# Shaping an antibody against a stress-response A/B barrel protein

A valine on a helix, with acidic side chains and a proline nearby, marks the site on the stress-response A/B barrel domain-containing protein where both chains of this antibody Fv converge. Every structure here is a model, and every verdict on binding comes from computation, not experiment.

Target sequence: MVKHIVMWKLKEEAEGKTKKENAEIIKNSLESLKNKISEIVEIEVGINWNDSDAAYDVVLYSVFNTREDLDSYQVNPHHVEAAGYIKKVVESRIVADYDK

Starting design: VH: EVQLVQSGAEVKKPGESLKISCKGSGYDFDTSIIGWVRQMPGKGLEWMGMILHLPDYIRYSPSFQGQVTISADKSITTAYLQWSSLKASDTAMYYCARYDVLSGKYRYSPWGQGTLVTVSS VL: DIVMTQTPLSSPVTLGQPASISCRSSQSVVNSAGDTLLSWLQQRPGQPPRLLIYKASNRASGVPDRFSGSGAGTDFTLKISRVEAEDVGVYYCMQNVRVRVTFGGGTKVEIK

Here is the predicted structure of the unmutated complex.
């Protein structure tokens, strides 16, 4: 199994929307990929309530069977489309990929 | 319309560094894969790796992992292939090619004109 | 890796006669959406590769209709119905069903 974890800090306002509104858009668009991308074993997007300086705003937790399945997910048209919007509203991004 | 223009031919010595470029125009750089392909003299095509700017994703063929670095500069719509220390066996023609993820055509087109790299002692 | 095996390695043909090139993949090149991710490239002498056929049978823009692709699953064919002098070069099949692309070994077409 492969875990793909991503955290984003969002801009306070972007694309005519607030940080809160954009967090919900990201959650809905990424979680909807479960029905569109067969390689996804599990997908969950959390919206962080902690507002400390170290806190990020949104977290993706996702699971794939193999590293090749993660690769296919990354270049899937539905994922790339979602990533396009996320890029417009994101201030910073960090990622961790690991086998388990 | 859609174009990939590669940097010019290079003549280098073993041990030197090199960074070659592939400048794209006429397409959305963010949602296109730029792949790099090696062709050794008189040989076939070998896929080296690729970069997709969104979602900031790079993958290498196992044969090239750790041998080259692929990168991009979105501000000038340019992908790069670079070596920290060239070997004579790096003498080859290098191509870039574009794959539009969102088109639904699932194809690499166009191809750059190629960059000849010659490494000799 | 998905191994792409091309035959023949060399195809000398008389001008105006047909040529046929075979490509076999070691695994299916059909993605989860049901698309066949098999392409044919042409490389004329001294030139970069050029896309001829994508998704097994679709001609790329500007490719003459004498070029046709067919096949399914793991067995594919590129045909040139009437070879012209400008068709001299090396033809490659390639798959991108995986992120890691692989190519066939190439088939040299030449006029005899």
């Amino acid at each position: 199994m492969v875990k793909h974890i991503v955290m984003w800090k969002l801009k306070e306002e972007a694309e005519g929307k607030t940080k809160k509104e954009n967090a919900e858009i990201i959650k809905n668009s990424l979680e909807s990929l479960k029905n569109k991308i067969s390689e996804i074993v599990e997908i969950e997007v959390g919206i962080n309530w902690n507002d400390s300086d170290a806190a990020y705003d949104v977290v993706l937790y996702s699971v794939f069977n193999t590293r090749e399945d993660l690769d296919s997910y990354q270049v899937n048209p539905h994922h790339v489309e979602a990533a396009g919007y996320i890029k417009k509203v994101v201030e910073s991004r960090i990622v961790a990929d690991y086998d388990k | 319309e859609v174009q990939l223009v590669q940097s010019g031919a290079e003549v280098k010595k073993p041990g030197e560094s090199l960074k070659i470029s592939c400048k794209g125009s006429g397409y959305d750089f963010d949602t296109s894969i730029i792949g790099w392909v090696r062709q050794m003299p008189g040989k076939g095509l070998e896929w080296m790796g690729m970069i997709l700017h969104l979602p900031d994703y790079i993958r290498y063929s196992p044969s090239f992992q750790g041998q080259v670095t692929i990168s991009a500069d979105k501000s000038i719509t340019t992908a790069y292939l670079q070596w920290s220390s060239l070997k004579a066996s790096d003498t080859a023609m290098y191509y870039c090619a574009r794959y539009d993820v969102l088109s639904g055509k699932y194809r690499y087109s166009p191809w750059g004109q190629g960059t000849l790299v010659t490494v000799s002692s | 890796d998905i191994v792409m095996t091309q035959t023949p390695l060399s195809s000398p043909v008389t001008l105006g006669q047909p040529a046929s090139i075979s490509c076999r993949s070691s695994q299916s090149v059909v993605n989860s959406a049901g698309d066949t991710l098999l392409s044919w490239l042409q490389q004329r002498p001294g030139q970069p590769p050029r896309l001829l056929i994508y998704k097994a049978s679709n001609r790329a823009s500007g490719v003459p209709d004498r070029f046709s692709g067919s096949g399914a699953g793991t067995d594919f064919t590129l045909k040139i119905s009437r070879v012209e002098a400008e068709d001299v070069g090396v033809y490659y099949c390639m798959q991108n069903v995986r992120v890691r692309v692989t190519f066939g070994g190439g088939t040299k077409v030449e006029i005899k």

Residues are numbered sequentially along each chain, not by an antibody scheme. That valine, target V75, initially meets heavy I33, L52 and Y57 and light V99. Heavy V101 and L102 cover target P77 and V80, while heavy R59 and light R98 form salt bridges with target D71 and E68, respectively. Each variant is made from and compared with the parent sequence, the best design so far.

## 1. Light S32

What does S to T at position 32 of the light chain do?

Predicted affinity stays about the same, and serine remains. Either residue in this CDR-L1 position only grazes target S38 and E39, so the added methyl group seems to have little to engage.

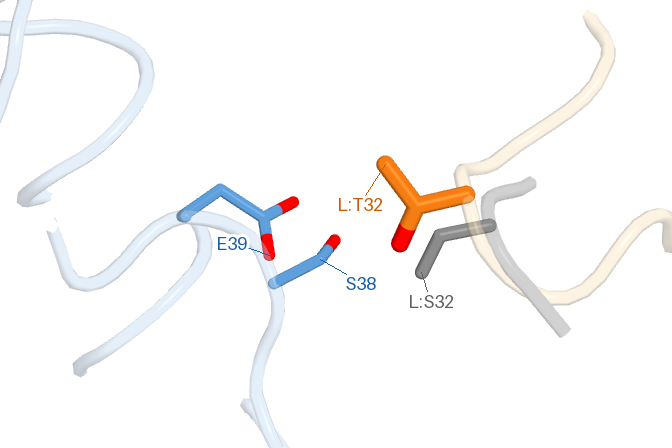
Light S to T at position 32 near target S38 and E39, with the old side chain gray, the new one orange and target residues blue. Throughout, dashed lines are the polar contacts of just the one model drawn; the discussion ignores those that don't recur across predictions.

## 2. Heavy L54

How does L to S at position 54 of the heavy chain fare?

The modelled interface holds level, so leucine stays. In CDR-H2, leucine rests against target K87, whereas serine hydrogen-bonds to the backbone of target G84. Heavy H53 also gains hydrogen bonding to target K87, and heavy P55 reaches target A83. These gains may offset the lost leucine contact.

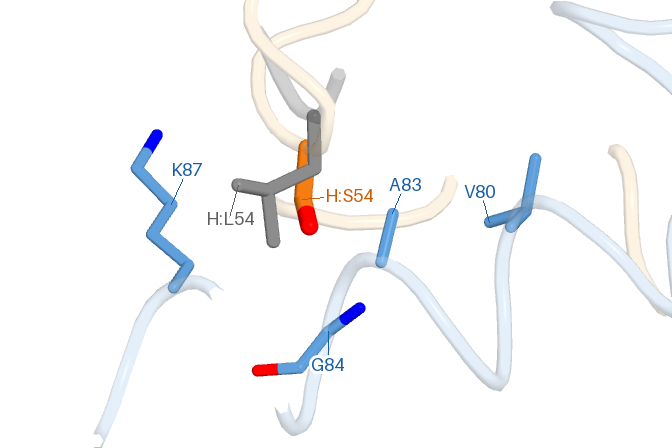
Heavy L to S at position 54, with target V80, A83, G84 and K87.

## 3. Heavy L102

What follows from L to I at position 102 of the heavy chain?

Little change in affinity is expected, and the mutation is dropped. Leucine in CDR-H3 covers target P77 and V80; its isomer keeps only P77. A new hydrogen bond between heavy H53 and target K87 may compensate.

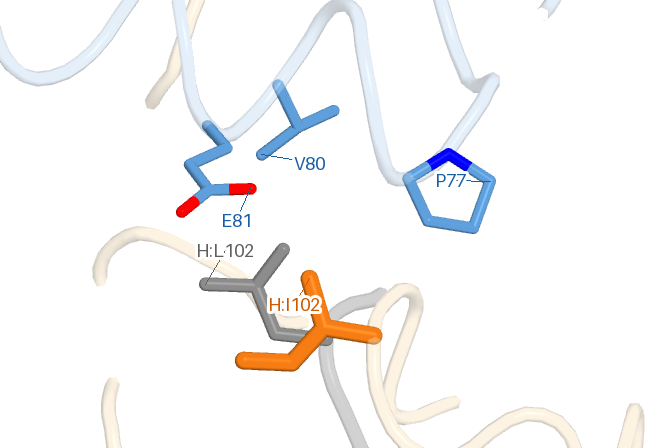
Heavy L to I at position 102, with target P77, V80 and E81.

## 4. Heavy R59

What happens with R to W at position 59 of the heavy chain?

Predicted affinity is essentially unchanged, so arginine stays. Tryptophan replaces this CDR-H2 salt bridge to target D71 with a hydrogen bond and lies against target D71, Q74 and V75.

Elsewhere, heavy D30, P55 and L102 gain contact with target K87, R93 and E81, respectively. Heavy L52 loses target V75, heavy P55 loses target H79, and heavy Y57 loses its hydrogen bond to target D71. The exchanges appear to cancel.

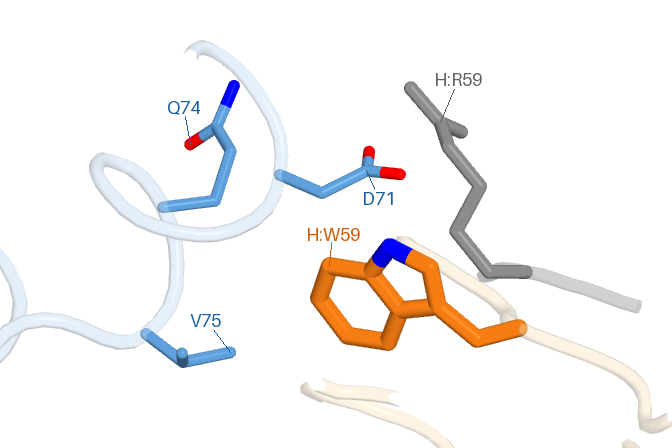
Heavy R to W at position 59, with target D71, Q74 and V75.

## 5. Light R98

How does the design respond to R to H at position 98 of the light chain?

The modelled interface is comparable, and the parent sequence stands. Arginine in CDR-L3 forms a salt bridge with target E68, while the shorter, mostly neutral histidine only brushes target E68 and S72. That bridge apparently contributes little.

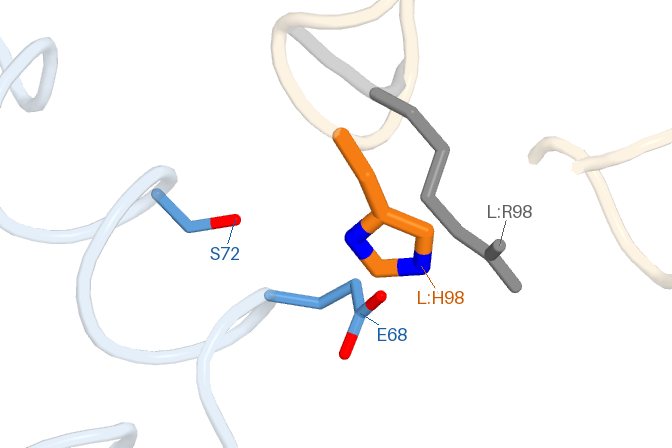
Light R to H at position 98, with target E68 and S72.

## 6. Heavy V101

What comes of V to W at position 101 of the heavy chain?

This mutation is expected to reduce affinity and is discarded. Like valine, tryptophan in CDR-H3 contacts target P77 and V80. It also reaches target V75 and hydrogen-bonds to its backbone, and heavy H53 gains a hydrogen bond to target K87, although heavy L52 loses target V75. Despite the added contacts, the bulky ring may fit less comfortably than valine.

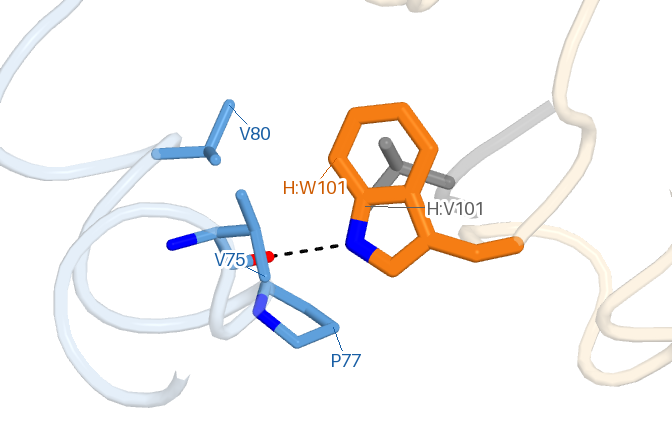
Heavy V to W at position 101, with target V75, P77 and V80 and the old binder laid onto the new pose.

## 7. Heavy P55

What is the effect of P to A at position 55 of the heavy chain?

Expected affinity hardly moves, so the variant is set aside. Proline in CDR-H2 sits against target H79; alanine merely skims target R93. Heavy L54 gains target V80, A83 and G84 while heavy L52 loses target V75, seemingly an even trade overall.

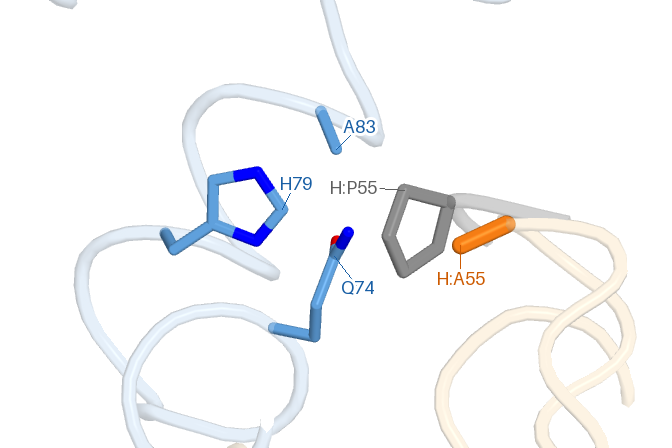
Heavy P to A at position 55, with target Q74, H79 and A83.

## 8. Heavy I33

Where does I to V at position 33 of the heavy chain lead?

The modelled interface neither improves nor deteriorates, and isoleucine stays. Shortening this CDR-H1 side chain by one carbon removes its steady contact with target V75, suggesting that this contact is dispensable.

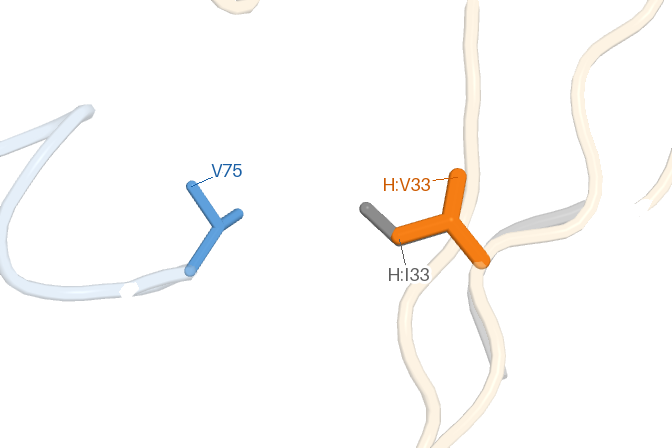
Heavy I to V at position 33, with target V75.

## 9. Heavy Y106

How does Y to F at position 106 of the heavy chain turn out?

Affinity is predicted to be similar, so tyrosine remains. Without its hydroxyl, this CDR-H3 ring settles against target P77, which it previously only grazed, and heavy L54 gains target A83. Neither contact brings a clear benefit.

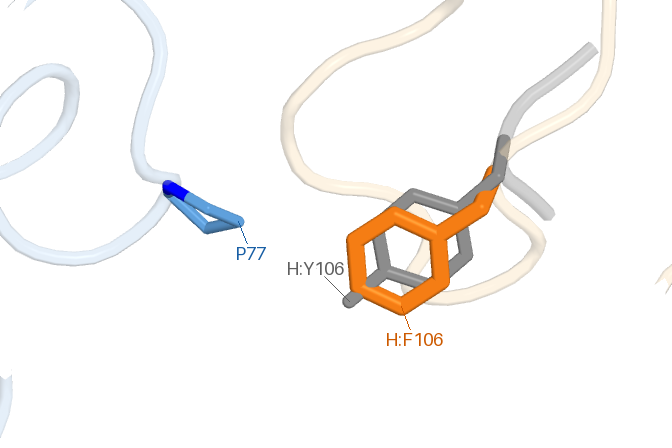
Heavy Y to F at position 106, with target P77.

## 10. Heavy P55

What happens with P to I at position 55 of the heavy chain?

The modelled interface improves, and this variant becomes the parent sequence. Isoleucine keeps proline's contact with target H79, adds target Q74, and hydrogen-bonds through its own backbone to target R93. Heavy L54 gains target V80, A83 and G84, while heavy L52 loses target V75.

Alanine also removed the proline ring and produced those neighbouring shifts, without benefit. The likelier explanation is therefore isoleucine's own contacts: a larger hydrophobic side chain spanning target Q74 and H79, together with the backbone bond.

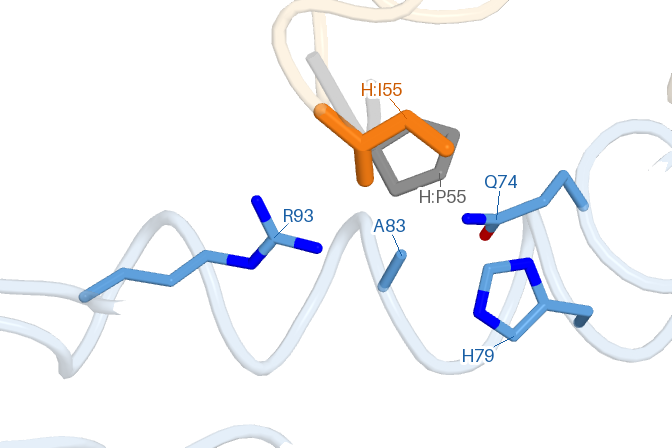
Heavy P to I at position 55, with target Q74, H79, A83 and R93.

## 11. Heavy Y57

What does Y to L at position 57 of the heavy chain do?

It is expected to enhance affinity and joins heavy I55 in the parent sequence. Tyrosine in CDR-H2 lay against target D71, Q74 and V75 and hydrogen-bonded to D71; leucine retains only Q74. These losses do not explain the gain. Perhaps a smaller aliphatic side chain fits better alongside heavy I55, which also meets target Q74.

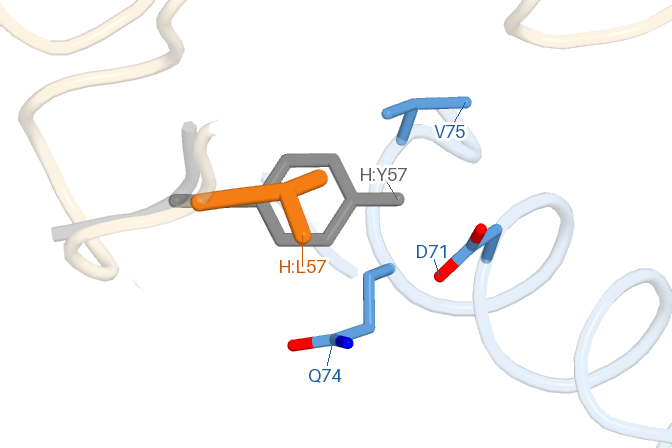
Heavy Y to L at position 57, with target D71, Q74 and V75.

## 12. Heavy D30

What follows from D to E at position 30 of the heavy chain?

Computed affinity stays level, and aspartate is retained. This CDR-H1 residue only brushes target K87, and the longer glutamate finds no lasting partner, so little seems to be at stake.

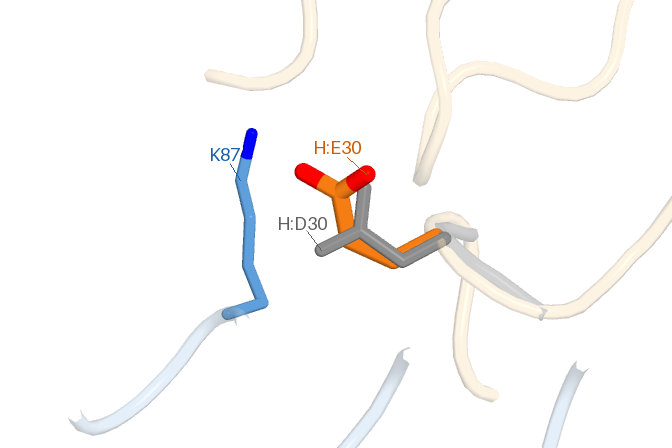
Heavy D to E at position 30, with target K87.

## 13. Heavy H53

How does H to E at position 53 of the heavy chain fare?

The modelled interface is about as good as before, so histidine stays. Glutamate turns a glancing CDR-H2 contact with target K87 into a salt bridge. The cost of stripping water from both charges may cancel their attraction.

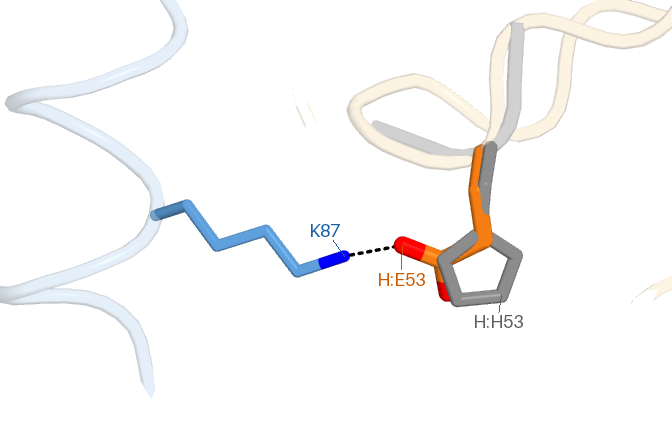
Heavy H to E at position 53, with target K87.

## 14. Heavy M50

What is the effect of M to A at position 50 of the heavy chain?

The modelled interface deteriorates, and methionine is kept. Neither residue steadily touches the target, so direct contacts offer no explanation. Methionine may support CDR-H2 from within the antibody, where alanine would leave a cavity.

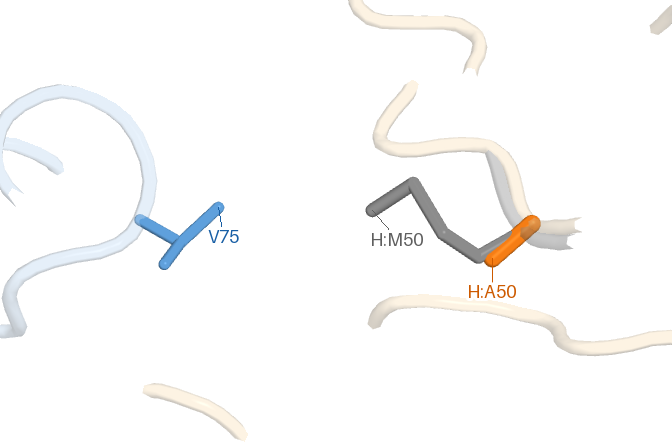
Heavy M to A at position 50, with target V75.

## 15. Heavy L52

Where does L to Q at position 52 of the heavy chain lead?

The mutation is expected to reduce affinity sharply and is rejected. In the parent sequence, this CDR-H2 leucine lightly touches target Q74, V75 and V80; glutamine grazes only V80. Such faint contacts hardly account for so large an effect. Possibly a polar amide is poorly tolerated near these valines, or leucine helps shape the loop.

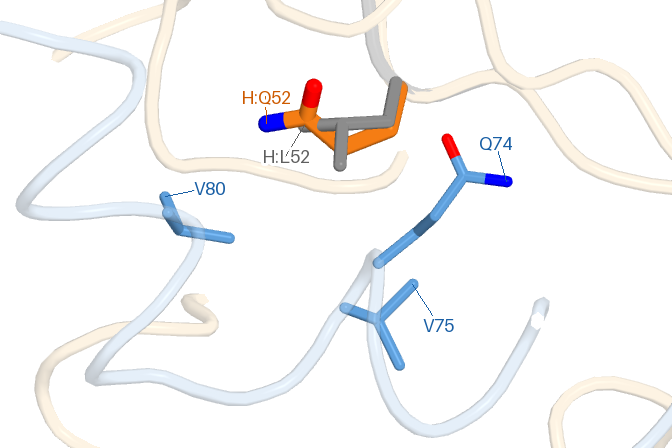
Heavy L to Q at position 52, with target Q74, V75 and V80.

## 16. Heavy R107

What comes of R to A at position 107 of the heavy chain?

No real shift in affinity is predicted, and arginine remains. Neither side chain at this CDR-H3 position has a stable target contact. Light S32 gains a hydrogen bond to target S38, with no evident payoff.

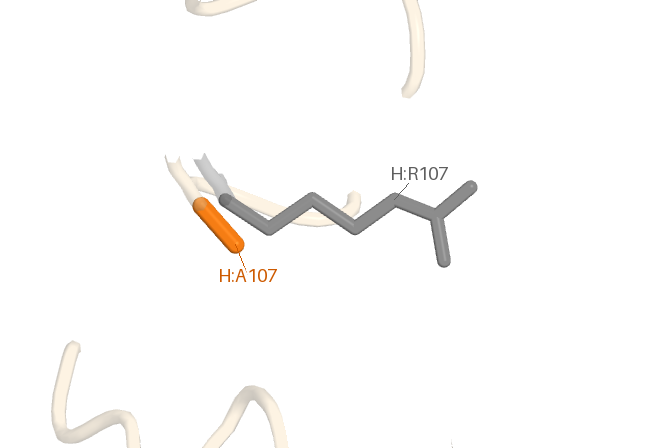
Heavy R to A at position 107, with no target residue close enough to draw.

## 17. Heavy L54

How does L to W at position 54 of the heavy chain turn out?

The modelled interface deteriorates severely, so leucine stays. Both residues contact target A83, G84 and K87, so a change of partners cannot explain it. Since small serine was tolerated in an earlier parent sequence, the problem is plausibly excess bulk against this helix.

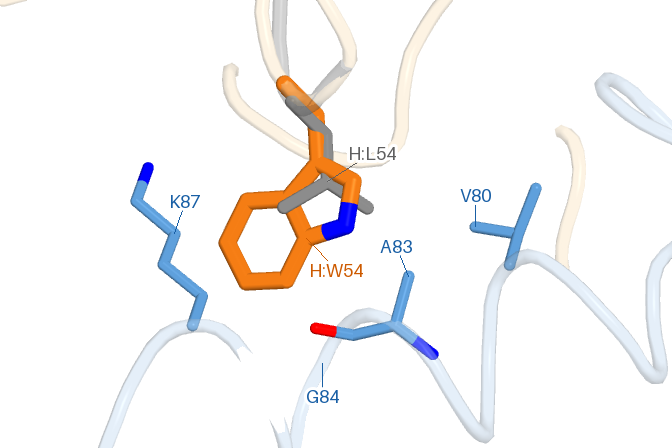
Heavy L to W at position 54, with target V80, A83, G84 and K87.

## The resulting design and what the target favors

The best design overall is variant 11, carrying P to I at position 55 and Y to L at position 57, both in the heavy chain. Its modelled interface is confidently predicted and greatly improved over the start.

Final design: VH: EVQLVQSGAEVKKPGESLKISCKGSGYDFDTSIIGWVRQMPGKGLEWMGMILHLIDLIRYSPSFQGQVTISADKSITTAYLQWSSLKASDTAMYYCARYDVLSGKYRYSPWGQGTLVTVSS VL: DIVMTQTPLSSPVTLGQPASISCRSSQSVVNSAGDTLLSWLQQRPGQPPRLLIYKASNRASGVPDRFSGSGAGTDFTLKISRVEAEDVGVYYCMQNVRVRVTFGGGTKVEIK

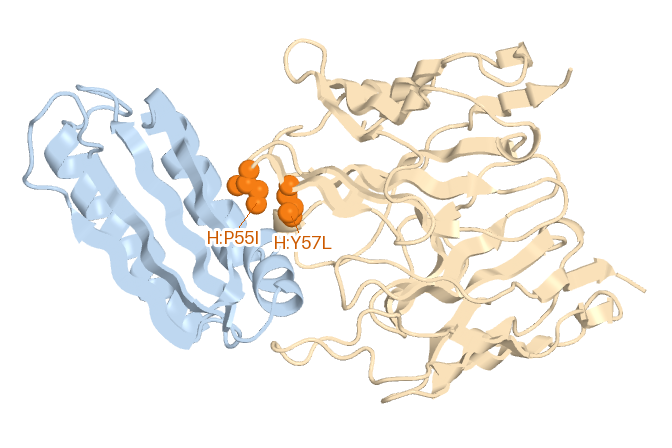
The final complex, with the target pale blue, the binder pale orange and side chains that differ from the start as orange spheres.

The predictions favor medium-sized aliphatic side chains in CDR-H2: isoleucine at heavy 55 against target Q74 and H79, with its backbone bonded to target R93, and leucine at heavy 57 against target Q74. Heavy L54 lies along target A83, G84 and K87, though serine was also tolerated. Compact heavy V101 and hydrophobic heavy L102 cover target P77 and V80, while heavy I33 and light V99 meet target V75.

Charge pairs look more negotiable. Heavy R59 pairs with target D71, but neither removing nor adding a salt bridge clearly changed predicted affinity. The models favor keeping heavy M50 and L52, despite their scant target contact, and avoiding alanine at heavy 50, polar glutamine at heavy 52 and bulky tryptophan at heavy 54 or 101.